The target, an IrrE N-terminal-like domain-containing protein from Enterococcus: MTERIDYDVITEIAETAHNLLFGDNADYCNLPNYLKEFGINIGYAELENDMSGYLRADGKNPPQIVVNVNDSKSRQLFTMAHELGHLLMHYKWSPGKDVGINDIVEVTMYRNGTYQTSEQTQKEIEADQFATAFLMPKAKIAKLIIDESTRLGRKLDPSEATSLMADTFGVSKQAANIRLNNILKKG

The starting design, an 86-residue minibinder: DDDDDDDDYDDEDLDEFFRNVIEVLRSKGYLDSDDTSFSELLQALDSAEDLVIELASLILSGKYSPRTLLFMALTAAWRYYERYED

A model of the two together, with the target as the first chain:
Amino acid sequence: MTERIDYDVITEIAETAHNLLFGDNADYCNLPNYLKEFGINIGYAELENDMSGYLRADGKNPPQIVVNVNDSKSRQLFTMAHELGHLLMHYKWSPGKDVGINDIVEVTMYRNGTYQTSEQTQKEIEADQFATAFLMPKAKIAKLIIDESTRLGRKLDPSEATSLMADTFGVSKQAANIRLNNILKKG
Amino acid sequence: DDDDDDDDYDDEDLDEFFRNVIEVLRSKGYLDSDDTSFSELLQALDSAEDLVIELASLILSGKYSPRTLLFMALTAAWRYYERYED
Repeated sequence: MTERIDYDVITEIAETAHNLLFGDNADYCNLPNYLKEFGINIGYAELENDMSGYLRADGKNPPQIVVNVNDSKSRQLFTMAHELGHLLMHYKWSPGKDVGINDIVEVTMYRNGTYQTSEQTQKEIEADQFATAFLMPKAKIAKLIIDESTRLGRKLDPSEATSLMADTFGVSKQAANIRLNNILKKG
Repeated sequence: DDDDDDDDYDDEDLDEFFRNVIEVLRSKGYLDSDDTSFSELLQALDSAEDLVIELASLILSGKYSPRTLLFMALTAAWRYYERYED
């Protein structure tokens, strides 16, 4: 009976987190340093090919996020944001502290999203939703697309908007496409 | 005792901090005194960053950067929402 977090709530907290960390600038190369400032250990390791990364917290040591060293920089960035979403939304974590639950947390992010329980699947969906909105806040997407449309004197098609978002925010085209579709679906 | 643990915050400190944040934000006009939605709370934190940093430094810990203090406020807002959301 784990409570679902509403999509609008997830996107609001993610966009607020983005604004508090980056303000008007989206220099994501600093994300690992900001996470370290929060007391999170950031590791790069060779993981199995189906693993993007994992989060481990045991109530004794600082939380640890490990990303697959073989992944692209954009994939590693998404994995870090995904695991931050878990810490913030799912495990009662606070900066400078460990998780606020009694259990050892070890959550693996798989490339294909195959999980054992419906509750684990829902938490992974929520962490993905957090990461997507955190890296691509709606207000900055809107400004980006409007500025480019004005420069060109025409509207962008979806493929152009997706490519522009991926280049600007340093994310994969797949992630940008998912984000754009979600924004357009809401209206 | 004199160990470093006395300089850090715990869950009770986080609760006290956020109760004070809510009261001060309402008194300064950043929040409505009636019903406060999570969206309004998040907007208030973003709009009143200097005030939130000051309160966090006094109640939680002065050893953290302004960025970290603001993120502590975000985590406190989330815990408040989970506890009091209708």

The site is a nonpolar patch on the target's helices (V9, I13, A17, L20, L21, F38, L88, M89), with polar E12, T16, N19 and E37 nearby and a loop from Y91 to K97. Binder helix 4 covers it with R67, L70, F71, L74 and W78, while helix 2 adds F38 and L42 and the N-terminal loop reaches target K97. All structures and binding effects here are computed rather than measured, and may be mistaken. Mutations are always in the binder, and each design is made from the current lead, initially the starting design.

## Design 1

The mutations are L to Y at position 42, L to M at position 70 and L to G at position 74. The calculation strongly disfavors them and finds no reliable placement for the binder. The three leucines had covered target E12, I13, T16, A17, L20 and L88. Glycine probably leaves a hole and loosens helix 4, though its effect is not isolated.

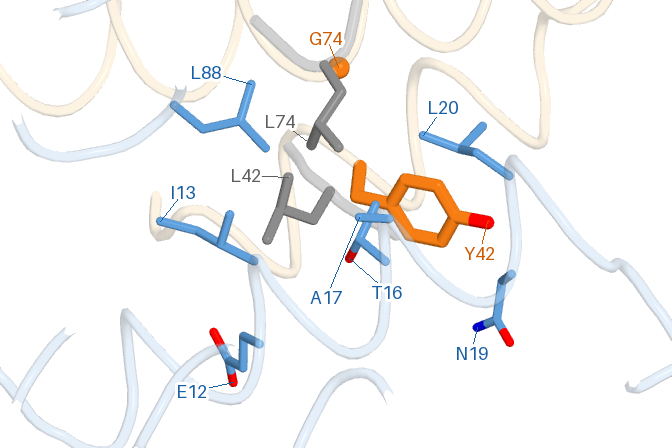
L to Y at position 42 and L to G at position 74, with old side chains gray, new ones orange and target residues, including I13, T16 and L88, blue. The close-ups each come from a single predicted structure, whose polar contacts are dashed; the discussion ignores those that don't recur across predictions.

## Design 2

Y to T at position 64, T to Y at position 68 and M to I at position 72 are heavily disfavored together. In helix 4, Y68 keeps target F38 and adds P95, which I72 also touches. However, binder R67 loses its salt bridge to target E37, and binder W78 stops packing against target L88. The bulky tyrosine may shift the helix.

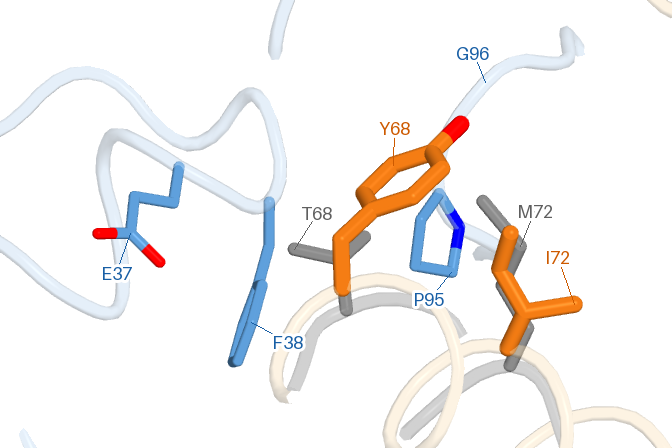
T to Y at position 68 and M to I at position 72, beside target E37, F38 and P95.

## Design 3

This design combines D to F at position 8, Y to W at position 9 and E to L at position 49, and is strongly disfavored. In the binder's N-terminal loop, F8 cannot replace the salt bridge to target K97, and W9 loses the tyrosine's hydrogen bond to the target P95 backbone. L49 in helix 3 only grazes target L20. The lost polar contacts plausibly matter.

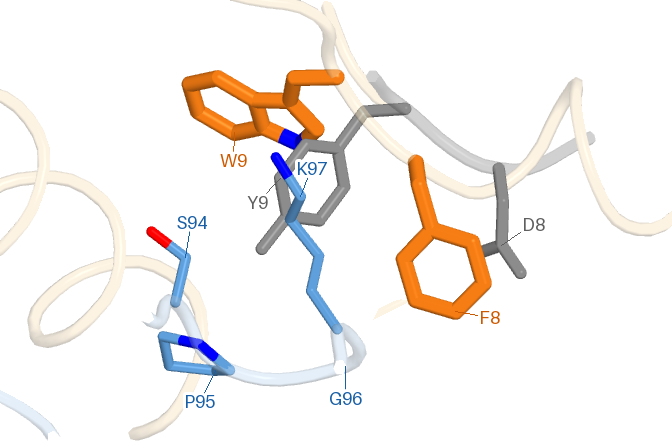
Y to W at position 9 and D to F at position 8, with target S94 to K97.

## Design 4

Helix 4 takes R to E at position 67, M to W at position 72 and L to K at position 74. The result is sharply disfavored, with no dependable model of the complex. In the old arrangement, E67 would face the like charge of target E37, and K74 would put a charge against nonpolar target A17, L20 and L88. Either could be costly.

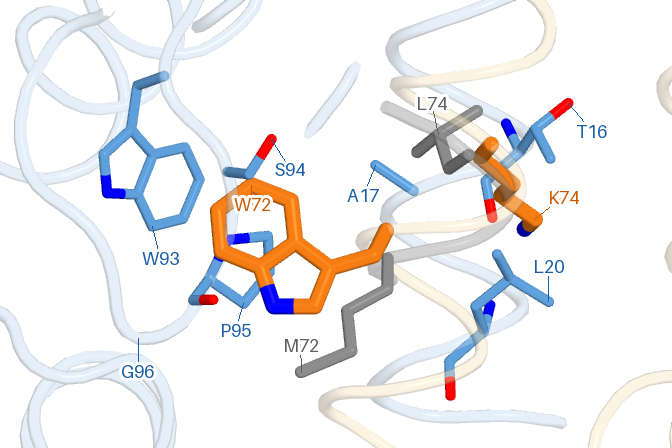
L to K at position 74 and M to W at position 72, laid onto the earlier pose near target A17, L20 and P95.

## Design 5

E to R at position 49, R to K at position 67, F to L at position 71 and R to E at position 79 are disfavored by the calculation. Binder K67 lacks the salt bridge to target E37, the smaller L71 no longer reaches target A17, L21 or L84, and E79 lets go of target K92 and S94. A hydrogen bond from R49 to the target N19 backbone and new salt bridges elsewhere apparently do not compensate.

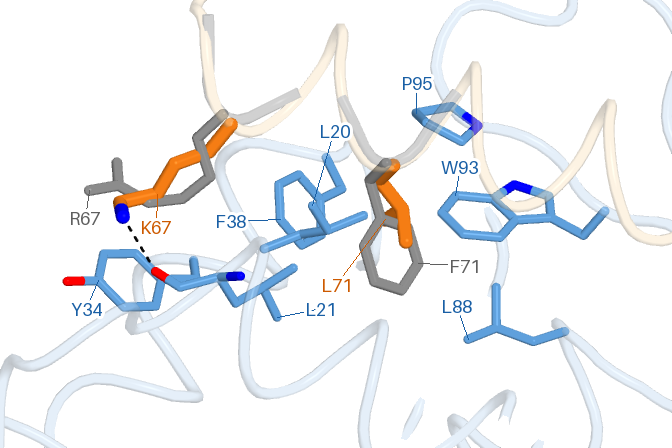
F to L at position 71 and R to K at position 67, with target L21, Y34, F38 and L88.

## Design 6

With S to R at position 39, F to Y at position 71 and W to Y at position 78, the design is disfavored by a wide margin. Binder R39 gains a salt bridge to target E12, but Y78 loses hydrogen bonds to the target L88 and M89 backbone. Y71 gives up target A17, L21, L84 and W93, perhaps because its hydroxyl suits this nonpolar pocket poorly.

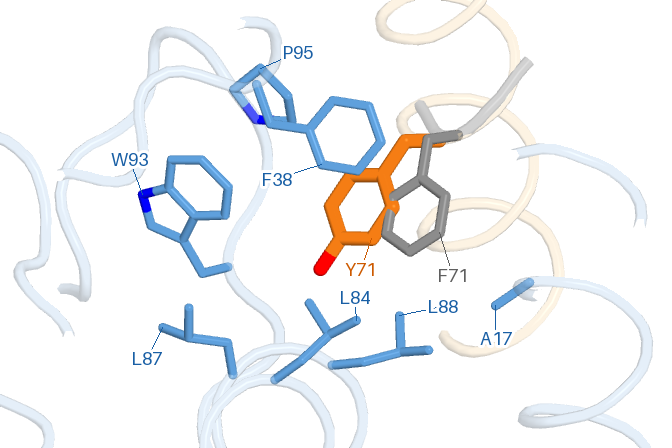
F to Y at position 71, among target A17, F38, L84, L88 and W93.

## Design 7

The mutations are D to Y at position 3, D to E at position 46, T to R at position 75 and W to Y at position 78. The calculation favors this design, which becomes the current lead.

Two longer side chains reach what their predecessors only brushed. E46 in helix 2 hydrogen bonds to target T16 and N19, and R75 in helix 4 to the backbone of target Y91 and W93. Binder Y3 makes no lasting contact. Y78 keeps target I13 and M89 but lacks the tryptophan's hydrogen bonds. The new polar contacts may explain the gain, though no mutation is tested alone.

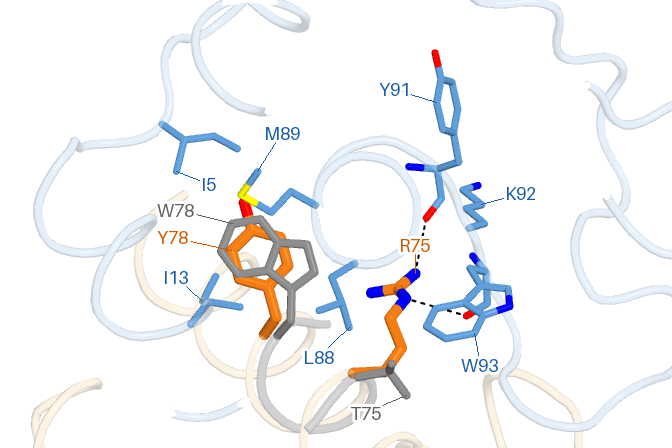
W to Y at position 78 and T to R at position 75, with target I13, M89, Y91 and W93.

## Design 8

V to L at position 21, S to G at position 61 and F to M at position 71 are favored, and all three pass into the current lead. Only position 71 has steady target contacts. Its methionine keeps target L20, L21, F38 and P95 but releases A17, L84, L88 and W93. Meanwhile, binder R75 trades its bond to the target Y91 backbone for one to L88. A flexible side chain may let helix 4 settle better, or the other two mutations may help the fold.

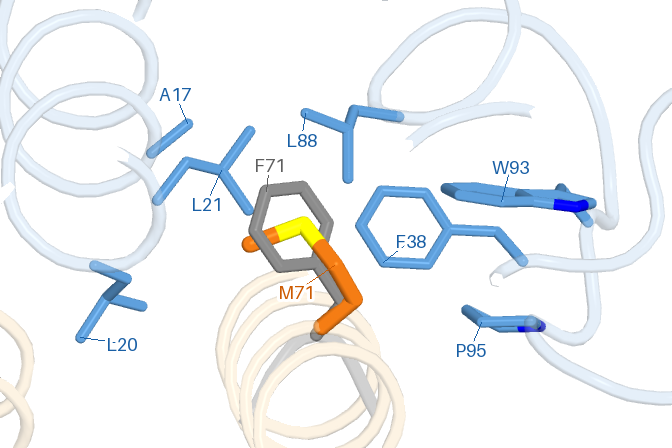
F to M at position 71, with target L20, L21, F38 and P95.

## Design 9

This design carries L to N at position 42, T to I at position 68 and E to R at position 85, and the calculation disfavors it. Binder N42 hydrogen bonds to target T16 but loses the leucine's packing against target E12. I68 has no hydroxyl to bond with the target E37 backbone, and R85 only skims the target's N-terminal loop. Either loss could contribute.

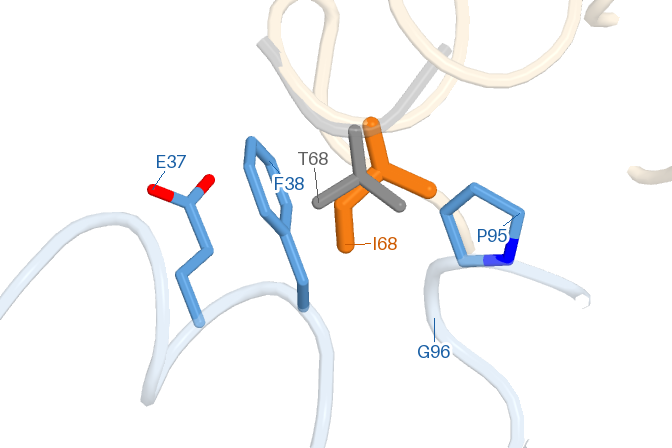
T to I at position 68, beside target E37, F38 and G96.

## Design 10

R to K at position 67, L to F at position 74 and D to F at position 86 come out disfavored. Binder K67 gains hydrogen bonds to the target backbone but again misses target E37. F74 picks up target L20 while losing A17 and L88, suggesting that the ring fits the leucine's space poorly. Terminal F86 removes a like charge near target E3 and touches target I5, without rescuing the design.

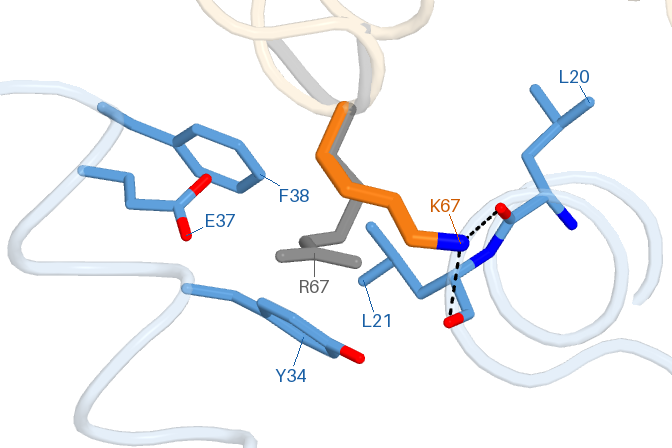
R to K at position 67, with target L20, L21, Y34 and E37.

## Design 11

Helix 4 receives T to Q at position 68, M to I at position 71 and Y to K at position 81, a combination the calculation disfavors. The new residues keep most of the old contacts, though Q68 loses target P95. Binder L74 and R75 both lose contact with target L88, so the cost may lie in how the whole helix sits.

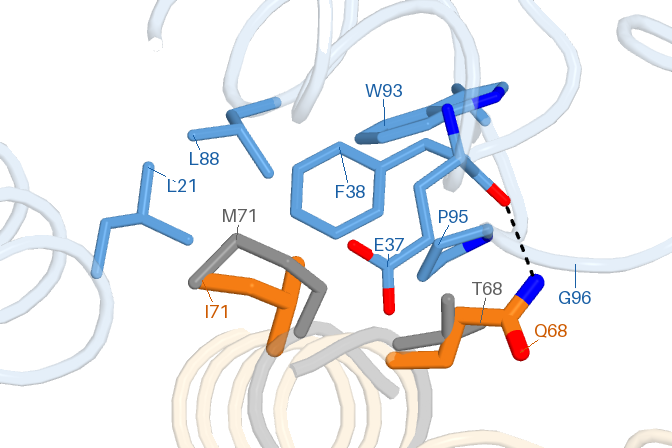
M to I at position 71 and T to Q at position 68, with target E37, F38, L88 and P95.

## Design 12

M to A at position 71, L to F at position 74 and Y to L at position 81 are strongly disfavored, and no trustworthy complex emerges. Alanine is probably too short to span target L20, L21, F38 and P95 as methionine does, while F74 may crowd the surface near target A17. The tyrosine that rested against target V9 is also gone.

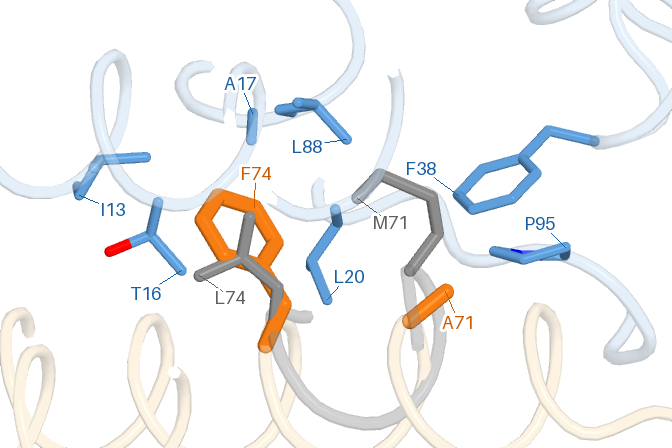
L to F at position 74 and M to A at position 71, with target A17, L20, F38 and L88.

## Design 13

The mutations are D to G at position 8, F to Q at position 38, L to E at position 42 and L to I at position 74. They are heavily disfavored, leaving the binder's placement uncertain. Binder F38 and L42 had covered target V9, E12, I13 and T16. Polar replacements probably weaken that packing, and E42 could repel target E12. Isoleucine's different branching at position 74 may add to the cost.

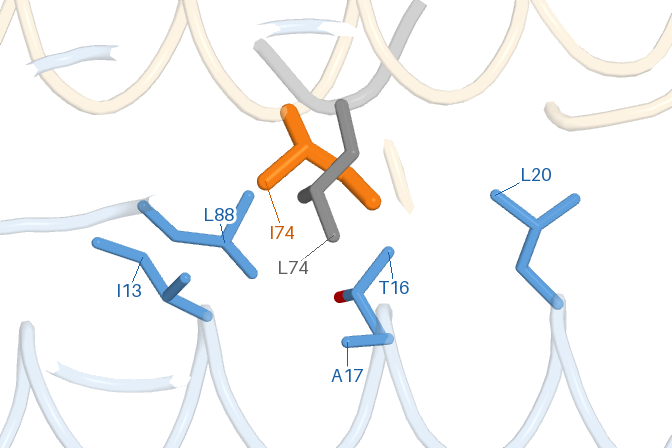
L to I at position 74, with target I13, T16, A17 and L88.

## Design 14

D to N at position 8, M to I at position 72 and R to K at position 75 are neither favored nor disfavored, so the current lead stays. Binder N8 still touches target K97, and I72 target P95. K75 hydrogen bonds to the backbone of target L87, L88, Y91 and W93, so lysine appears able to serve these carbonyls much as arginine does.

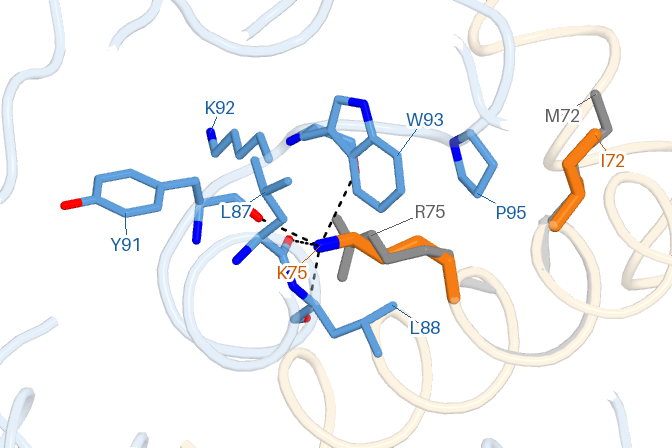
R to K at position 75 and M to I at position 72, with target L87, L88, Y91, W93 and P95.

## Design 15

This design has S to I at position 65, L to V at position 74, R to A at position 75 and D to E at position 86. The calculation strongly disfavors it and cannot place it with confidence. Shortening two neighbors in helix 4 probably thins the packing against target I13, A17 and L88, and alanine cannot make the arginine's hydrogen bonds.

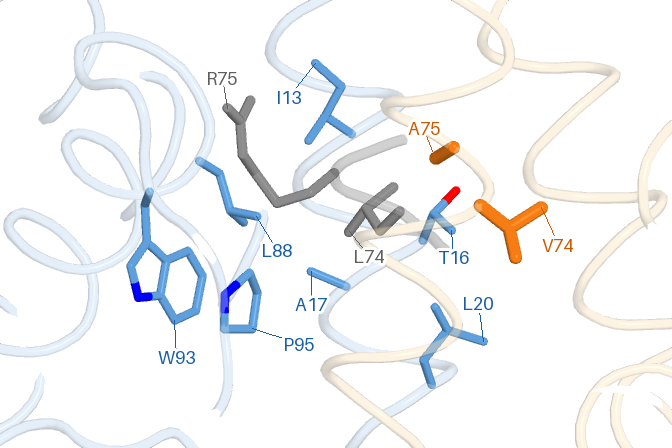
R to A at position 75 and L to V at position 74, laid onto the earlier pose near target I13, A17, L88 and W93.

## Design 16

E to Q at position 46, M to I at position 71 and M to I at position 72 leave the prediction about level and are not kept. Binder Q46 preserves the hydrogen bonds to target T16 and N19, suggesting that reach matters more than charge here. Both isoleucines lie against target P95, and I71 keeps target L21 and F38 while exchanging L20 for W93.

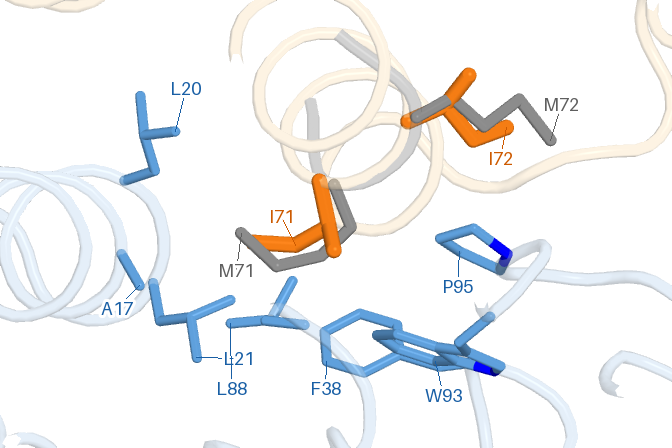
M to I at positions 71 and 72, with target L21, F38, W93 and P95.

## Design 17

With F to L at position 18, M to I at position 71, R to G at position 75 and D to Q at position 86, the calculation shows no clear preference, and the current lead stands. Binder L18 has no stable target contact, I71 keeps target L21, F38 and P95, and G75 loses all the arginine's contacts. Removing the like charge near target E3 and a new hydrogen bond from binder Y9 to target S94 may offset this, but the contacts do not fully explain the tie.

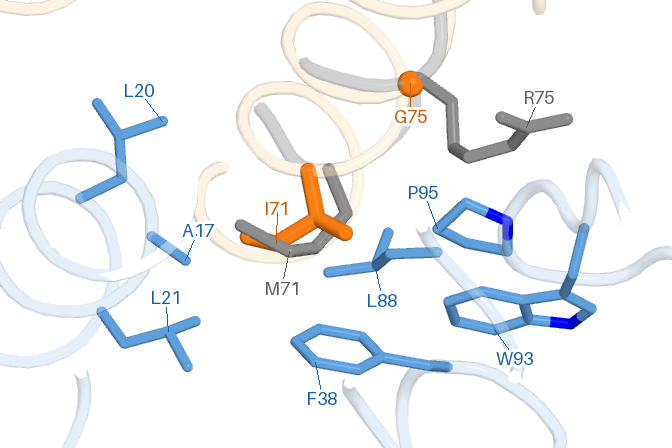
M to I at position 71 and R to G at position 75, with target L21, F38, L88 and P95.

## The final design and what the target wants

The best design overall is design 8, which also carries the mutations of design 7: DDYDDDDDYDDEDLDEFFRNLIEVLRSKGYLDSDDTSFSELLQALESAEDLVIELASLILGGKYSPRTLLMMALRAAYRYYERYED

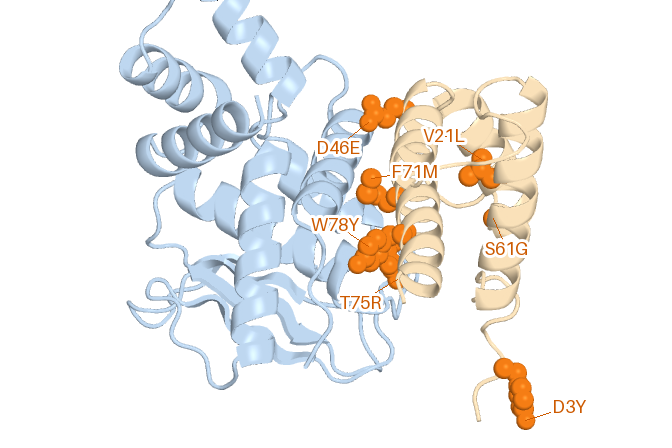
The whole final complex, with the target pale blue, the binder pale orange and side chains that differ from the start as orange spheres.

The predictions favor a closely fitted nonpolar center on binder helix 4, although grouped mutations make every single-position lesson an inference. The most consistent preference is leucine at position 74, against target I13, T16, A17 and L88: every design that replaces it is disfavored. Position 71 suits a sizeable nonpolar side chain (M, F or I), though designs with L are disfavored, as are those with Y or A. Position 72 accepts M or I against target P95, and position 78 takes W or Y against target I13 and M89. Binder F38, L42 and Y81 extend the packing and appear best left alone.

Around this center, the predictions favor polar side chains that reach their partners: E or Q at position 46 for target T16 and N19, arginine at 67 and threonine at 68 for target E37, and tyrosine at 9 for the target loop around P95. R or K at position 75 bonds to the target backbone, but the tie with glycine suggests this is dispensable. For predicted binding, the things to avoid are holes, charges or extra bulk at positions 71 and 74, and acidic residues facing target E12 or E37.